The binder covers an exposed strand of its target, a DUF4329 domain-containing protein from the Pseudomonas syringae group, along with a neighbouring helix and loops. It is a 66-residue minibinder that pairs one strand with the target's, backbone to backbone, and lays a helix alongside. All structures and binding outcomes here are computed, not measured.

Target sequence: MHPRKRIEKRSVDHHPGMPAFSVPFDHPDDAARYAHERIGNRRDREYGGFILVRKDGKYVATEPMNGSRFSFDPNEVFPRNDEEGYVLYPQGYDDYAIYHSHPSLQAGLEEWPEREKVTYPNSFSAGDIYAAIDDQEVCPATYLSGPDGSLIKYTLSRSAAEDTLFARSRTARHAAPE

Starting binder: QEVYVSVDQLNKITEKEMKSGDEMTIEVEADGDKLLLKITILRKGKSPEDAETPYRTIELKEKADQ

Each round edits the best binder so far, called the parent.

## Round 1

Would S to N at position 20, M to L at 24 and D to N at 65 change predicted binding? Binder S20 hydrogen-bonds to target D148's backbone, M24 pairs with the target strand and rests on its I152, and D65 has no lasting contact.

Yes, predicted binding is weaker, and the parent stays. The variant cannot be placed reliably, leaving the cause unknown.

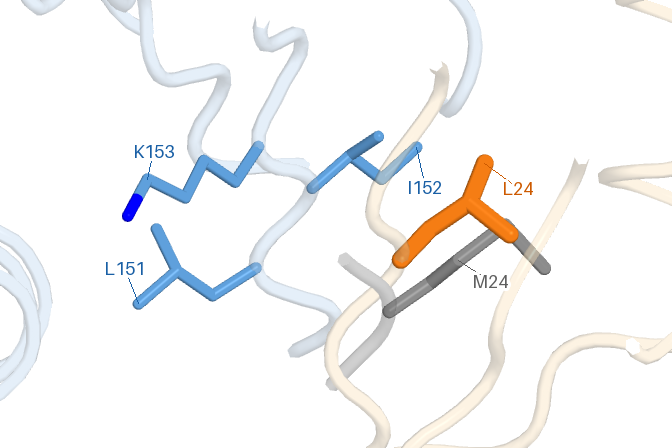
M to L at position 24 (old side chain gray, new orange), with target L151, I152 and K153 in blue. Dashes in these pictures mark polar contacts in a single prediction; only those that persist from model to model count as bonds in the text.

## Round 2

What does M to K at position 18, a loop residue grazing target S150 and I152, do to modelled affinity?

It raises predicted affinity and is kept. The binder shifts, and K18 packs against target N122, S150 and I152, hydrogen-bonding to S150 and forming a salt bridge with D148. Lysine probably suits this site by adding a charged tip to a long nonpolar stem.

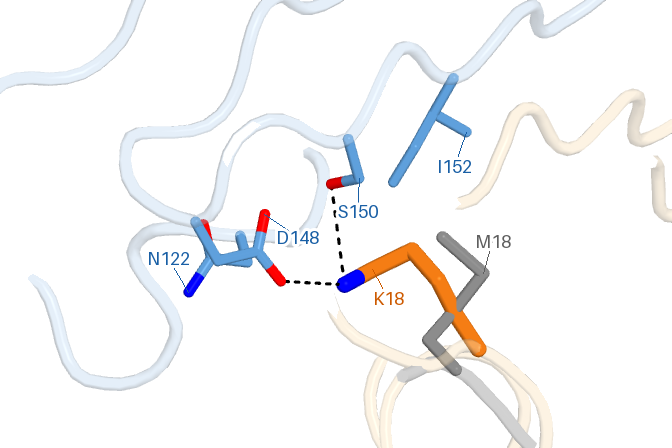
M to K at position 18, with target N122, D148, S150 and I152.

## Round 3

Are V to P at position 5, S to A at 20 and V to S at 28 expected to make a weaker or stronger partner? Binder V5 brushes target S169, S20 meets target D148, and strand residue V28 lies against target Y154 and L156.

Stronger, the prediction suggests, and all three carry forward. P5 packs against target I129, A20 keeps the old contact, and S28 hydrogen-bonds to target Y154. Proline's rigidity and serine's hydroxyl may both help, but neither is isolated here.

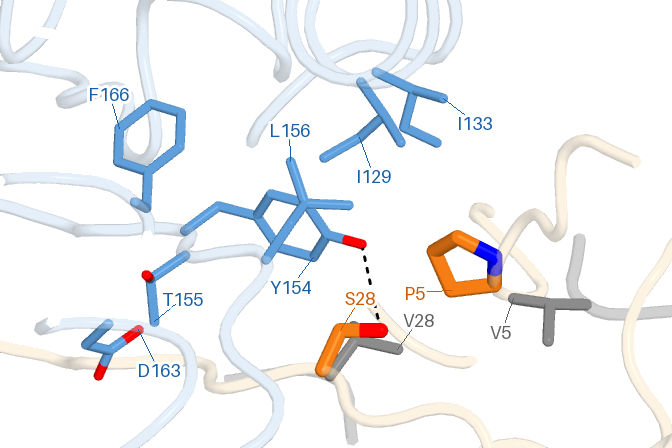
V to S at position 28 and V to P at 5, with target I129, I133, Y154 and L156.

## Round 4

Should I prioritize P to E at position 5, V to P at 7 and K to S at 18? Binder P5 touches target I129, helix residue V7 covers target A126 and I129, and K18 bridges to target D148.

No, predicted binding falls sharply, so the parent stays. The binder shifts, E5 and S18 make no lasting contact, and P7 only grazes the target. Lost packing and the lost salt bridge could both contribute.

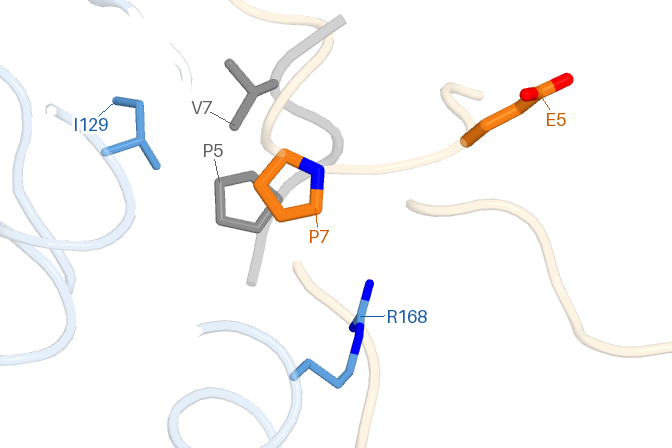
V to P at position 7 and P to E at 5, with target I129 and R168.

## Round 5

Would the design be predicted to bind less well with V to L at position 3, a loop residue just brushing target I133?

No, it is predicted to bind far better and becomes the parent. L3 still only brushes that residue, though binder Y4 gains a hydrogen bond to target D134. The benefit may be indirect, since leucine's own contacts don't explain it.

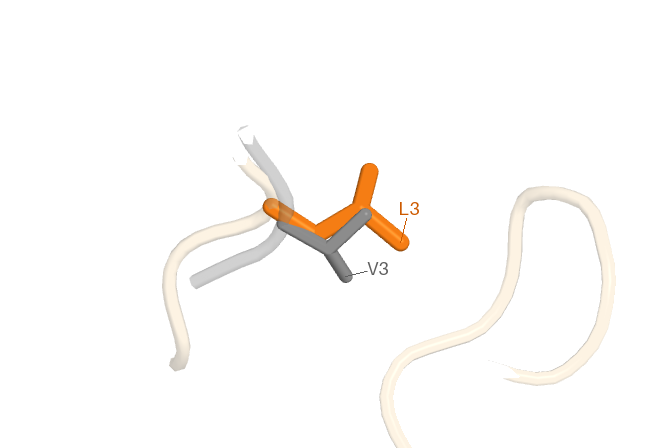
V to L at position 3, with no target residue near enough to draw.

## Round 6

How is computed binding strength affected by E to R at position 23, a strand residue salt-bridged to target R33?

Predicted strength decreases, and E23 stays. Binder R23 still touches target R33, but two positive charges now sit together and probably repel.

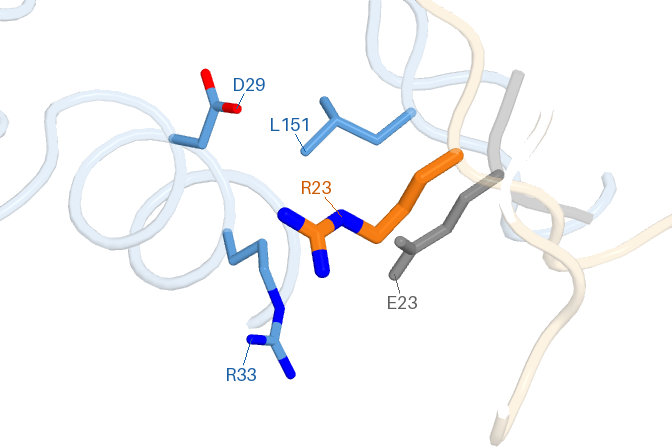
E to R at position 23, with target D29, R33 and L151.

## Round 7

Would P to V at position 5, replacing the proline against target I129, make any difference?

Yes, modelled binding is far weaker, so proline stays. Valine only skims target I129 and Y130, the binder shifts, and its Y4 loses target I133 and the D134 hydrogen bond. Proline likely holds this loop in position.

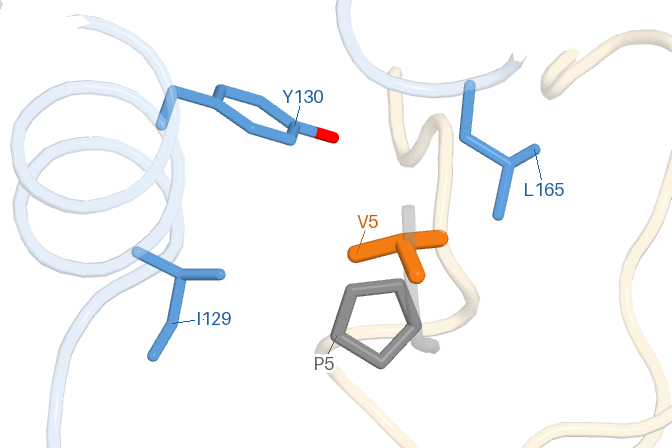
P to V at position 5, with target I129, Y130 and L165.

## Round 8

What do K to R at position 18, K to E at 19 and E to Q at 27 do to computed affinity? Binder K18 bridges to target D148, K19 grazes target D148 and S150, and E27 grazes target T155.

They greatly lower predicted affinity and are dropped. No dependable structure emerges to explain why, but keeping position 18 positive does not protect this combination.

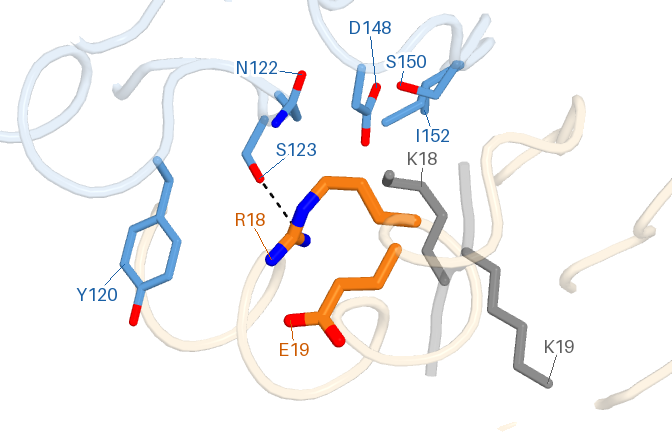
K to R at position 18 and K to E at 19, with target N122, D148 and S150.

## Round 9

Is the binder expected to be a weaker or stronger partner with K to D at position 18, where lysine bonds to target D148 and S150?

Much weaker, by prediction, and K18 stays. The binder shifts, those bonds vanish, and D18 sits near target D148, where the negative charges probably repel.

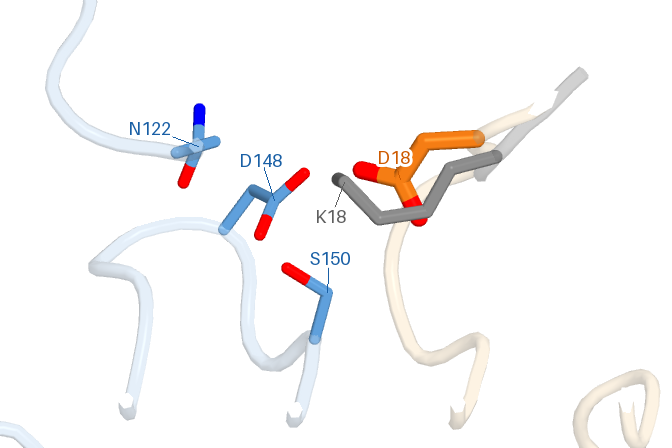
K to D at position 18, with target N122, D148 and S150.

## Round 10

Should I prioritize T to S at position 14, a helix residue resting on target S123?

No, computed binding falls steeply, so T14 stays. Serine makes only glancing contact with target S123 and I152, and binder K18 loses target N122. Threonine's extra methyl group probably keeps this patch snug.

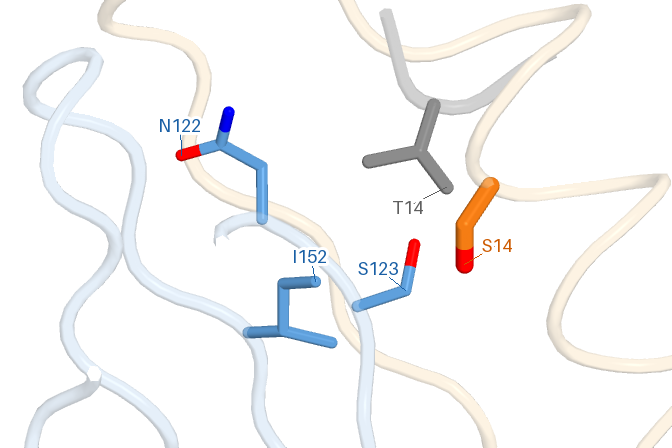
T to S at position 14, with target N122, S123 and I152.

## Round 11

Would the design be expected to bind less well with P to D at position 5, L to V at 10 and T to Y at 25? Binder P5 and L10 touch target I129, and T25 touches target K153.

Yes, far less well in the prediction, and the parent stays. The binder shifts, and Y25 adds target D29 and a hydrogen bond to target R33, while D5 and V10 disengage. Lost nonpolar packing may outweigh the gains.

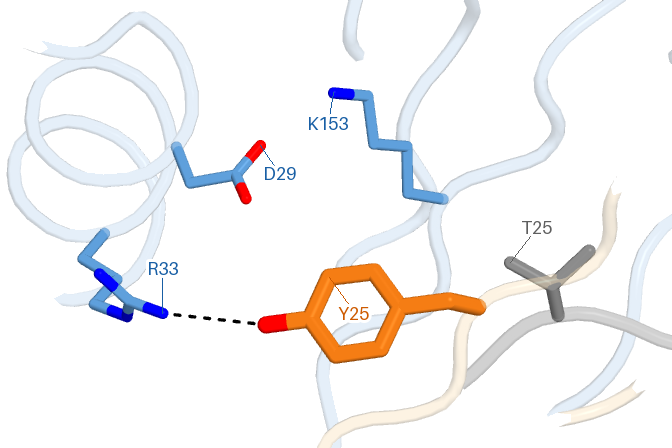
T to Y at position 25, with target D29, R33 and K153.

## Round 12

What is the impact of V to F at position 7, D to K at 22 and E to R at 23? Binder V7 covers target A126 and I129, D22 pairs with target L151's backbone, and E23 bridges to target R33.

Predicted binding strength decreases greatly, and the edits are dropped. The variant has no reliable placement. R23 is unfavourable alone, and phenylalanine may crowd the target helix, but their shares are unknown.

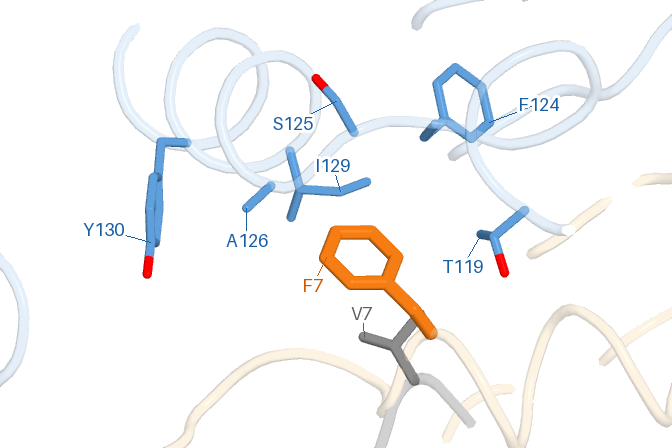
V to F at position 7, with target A126, I129 and Y130.

## Round 13

Would T to D at position 14, K to M at 18 and A to S at 20 alter modelled binding? Binder T14 meets target S123, while K18 and A20 both contact target D148.

Yes, expected binding is much weaker, and the parent stays. In a shifted complex, D14 still meets target S123 and S20 bonds to target D148's backbone, but M18 merely brushes target S150. Losing lysine's salt bridge plausibly contributes.

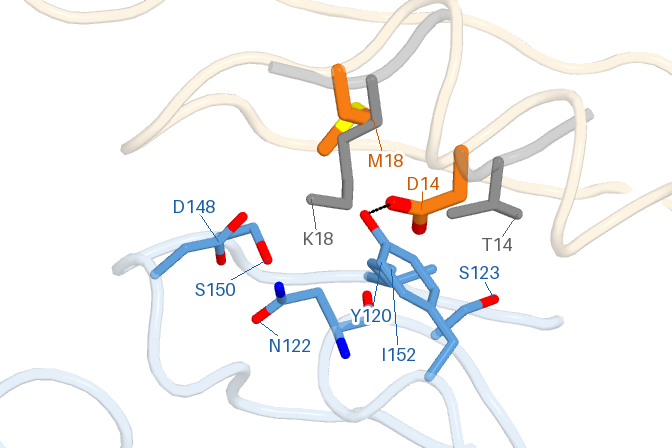
K to M at position 18 and T to D at 14, with target S123, D148 and S150.

## Round 14

What does N to Y at position 11, a helix residue against target Y120, do to modelled affinity?

It lowers predicted affinity sharply and is dropped. Y11 only skims target S123, and the binder shifts, losing contacts through Y4, P5 and E15. The ring may be too bulky here.

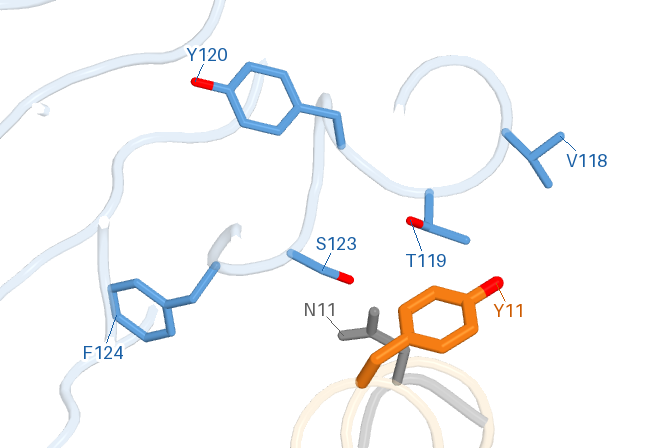
N to Y at position 11, with target Y120, S123 and F124.

## Round 15

Are T to H at position 14, A to R at 20 and S to Y at 28 expected to make a weaker or stronger partner? The old residues touch target S123, D148 and Y154, respectively.

Far weaker, the prediction suggests, so the parent stays. All three side chains grow, making crowding plausible, but there is no trustworthy structure to check.

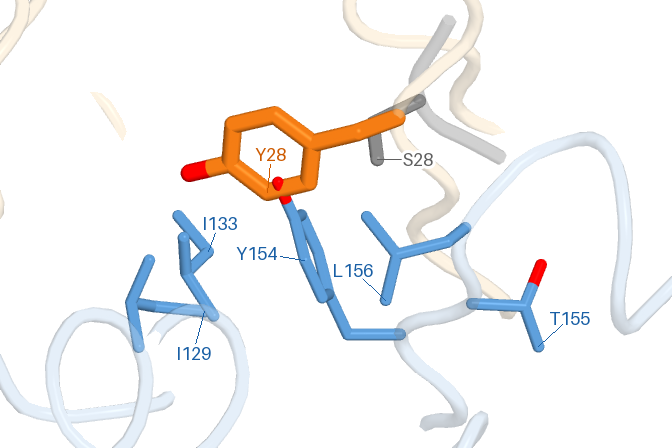
S to Y at position 28, with target Y154, T155 and L156.

## Round 16

Should I prioritize E to R at position 2, A to R at 20 and D to Q at 22? Binder E2 contacts target I133 and Q136, A20 touches target D148, and D22 pairs with target L151.

No, predicted binding falls, and the parent stays. R2 gains salt bridges to target D134 and E137 but nears positive target R6. Q22 bonds to target D148's backbone, R20 disengages, and binder T14 and K18 lose some packing. These costs may outweigh the new bonds.

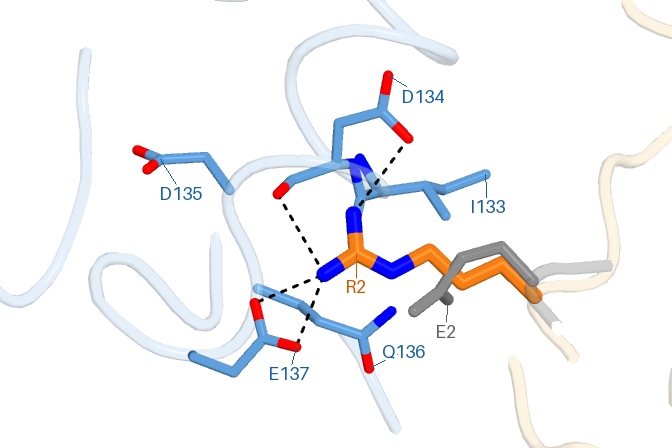
E to R at position 2, with target I133, D134, Q136 and E137.

## Round 17

Would the design be predicted to bind less well with L to Q at position 10, D to Q at 22 and E to L at 27? Binder L10 rests on target I129, D22 pairs with target L151, and E27 grazes target T155.

Yes, it is predicted to bind far less well, and the edits are dropped. Its placement is uncertain, so a mismatch between polar Q10 and nonpolar target I129 is only a guess.

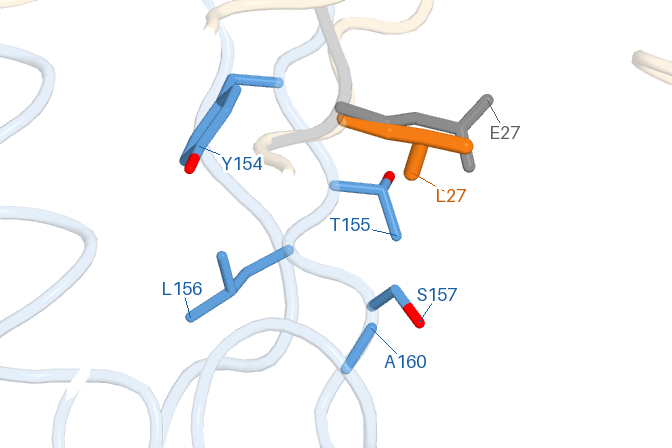
E to L at position 27, with target T155, L156 and S157.

## Round 18

How do N to V at position 11, E to S at 29 and A to P at 30 affect computed binding strength? Binder N11 touches target Y120, while strand residues E29 and A30 have no lasting contact.

Predicted strength increases, and all three are kept. V11 packs against target Y120 and S123, S29 brushes target S157, P30 meets target A161, and binder K63 gains a salt bridge to target D134. The added packing may help, though no edit can be credited alone.

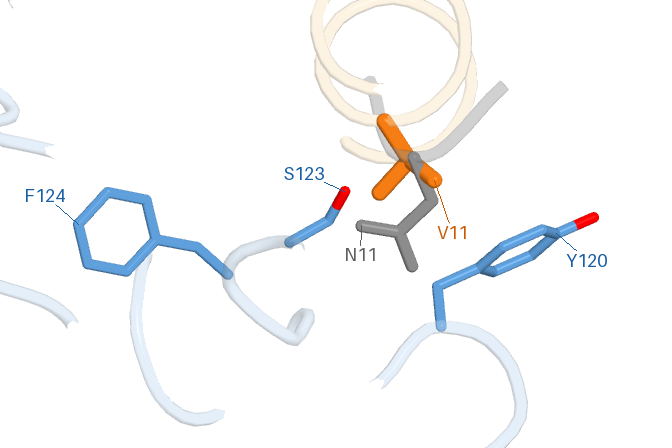
N to V at position 11, with target Y120, S123 and F124.

## What does this target want?

Round 18 gives the best design, predicted to bind far better than the start: QELYPSVDQLVKITEKEKKAGDEMTIESSPDGDKLLLKITILRKGKSPEDAETPYRTIELKEKADQ

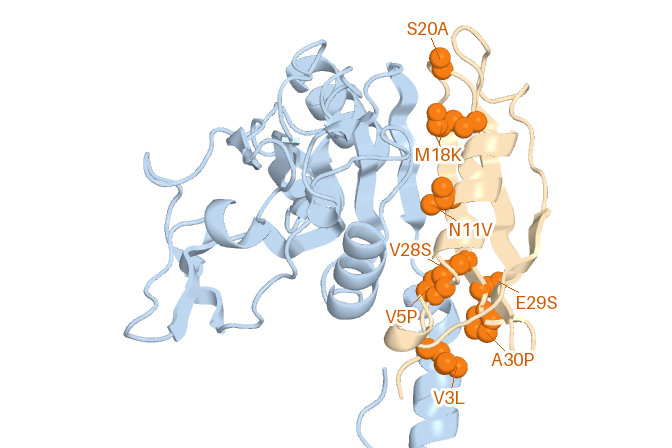
The whole final complex, with the target pale blue, the binder pale orange and side chains changed from the start as orange spheres.

The predictions favor backbone pairing through binder positions 22, 24, 26 and 28, flanked by complementary charges: K18 for target D148 and E23 for target R33. They favor rigid P5 with nonpolar V7 and L10 around target I129, T14 against target S123, and L3 beside a Y4 that hydrogen-bonds to target D134. Compact V11, A20, S28 and P30 also appear to fit, though each arrives with other edits.

They disfavor like charges facing target D148 or R33, trimming binder T14 to serine, replacing P5, and tyrosine at position 11. Less certainly, they disfavor bulky residues at 7, 14, 20 and 28, and new polar bonds gained at the expense of existing packing.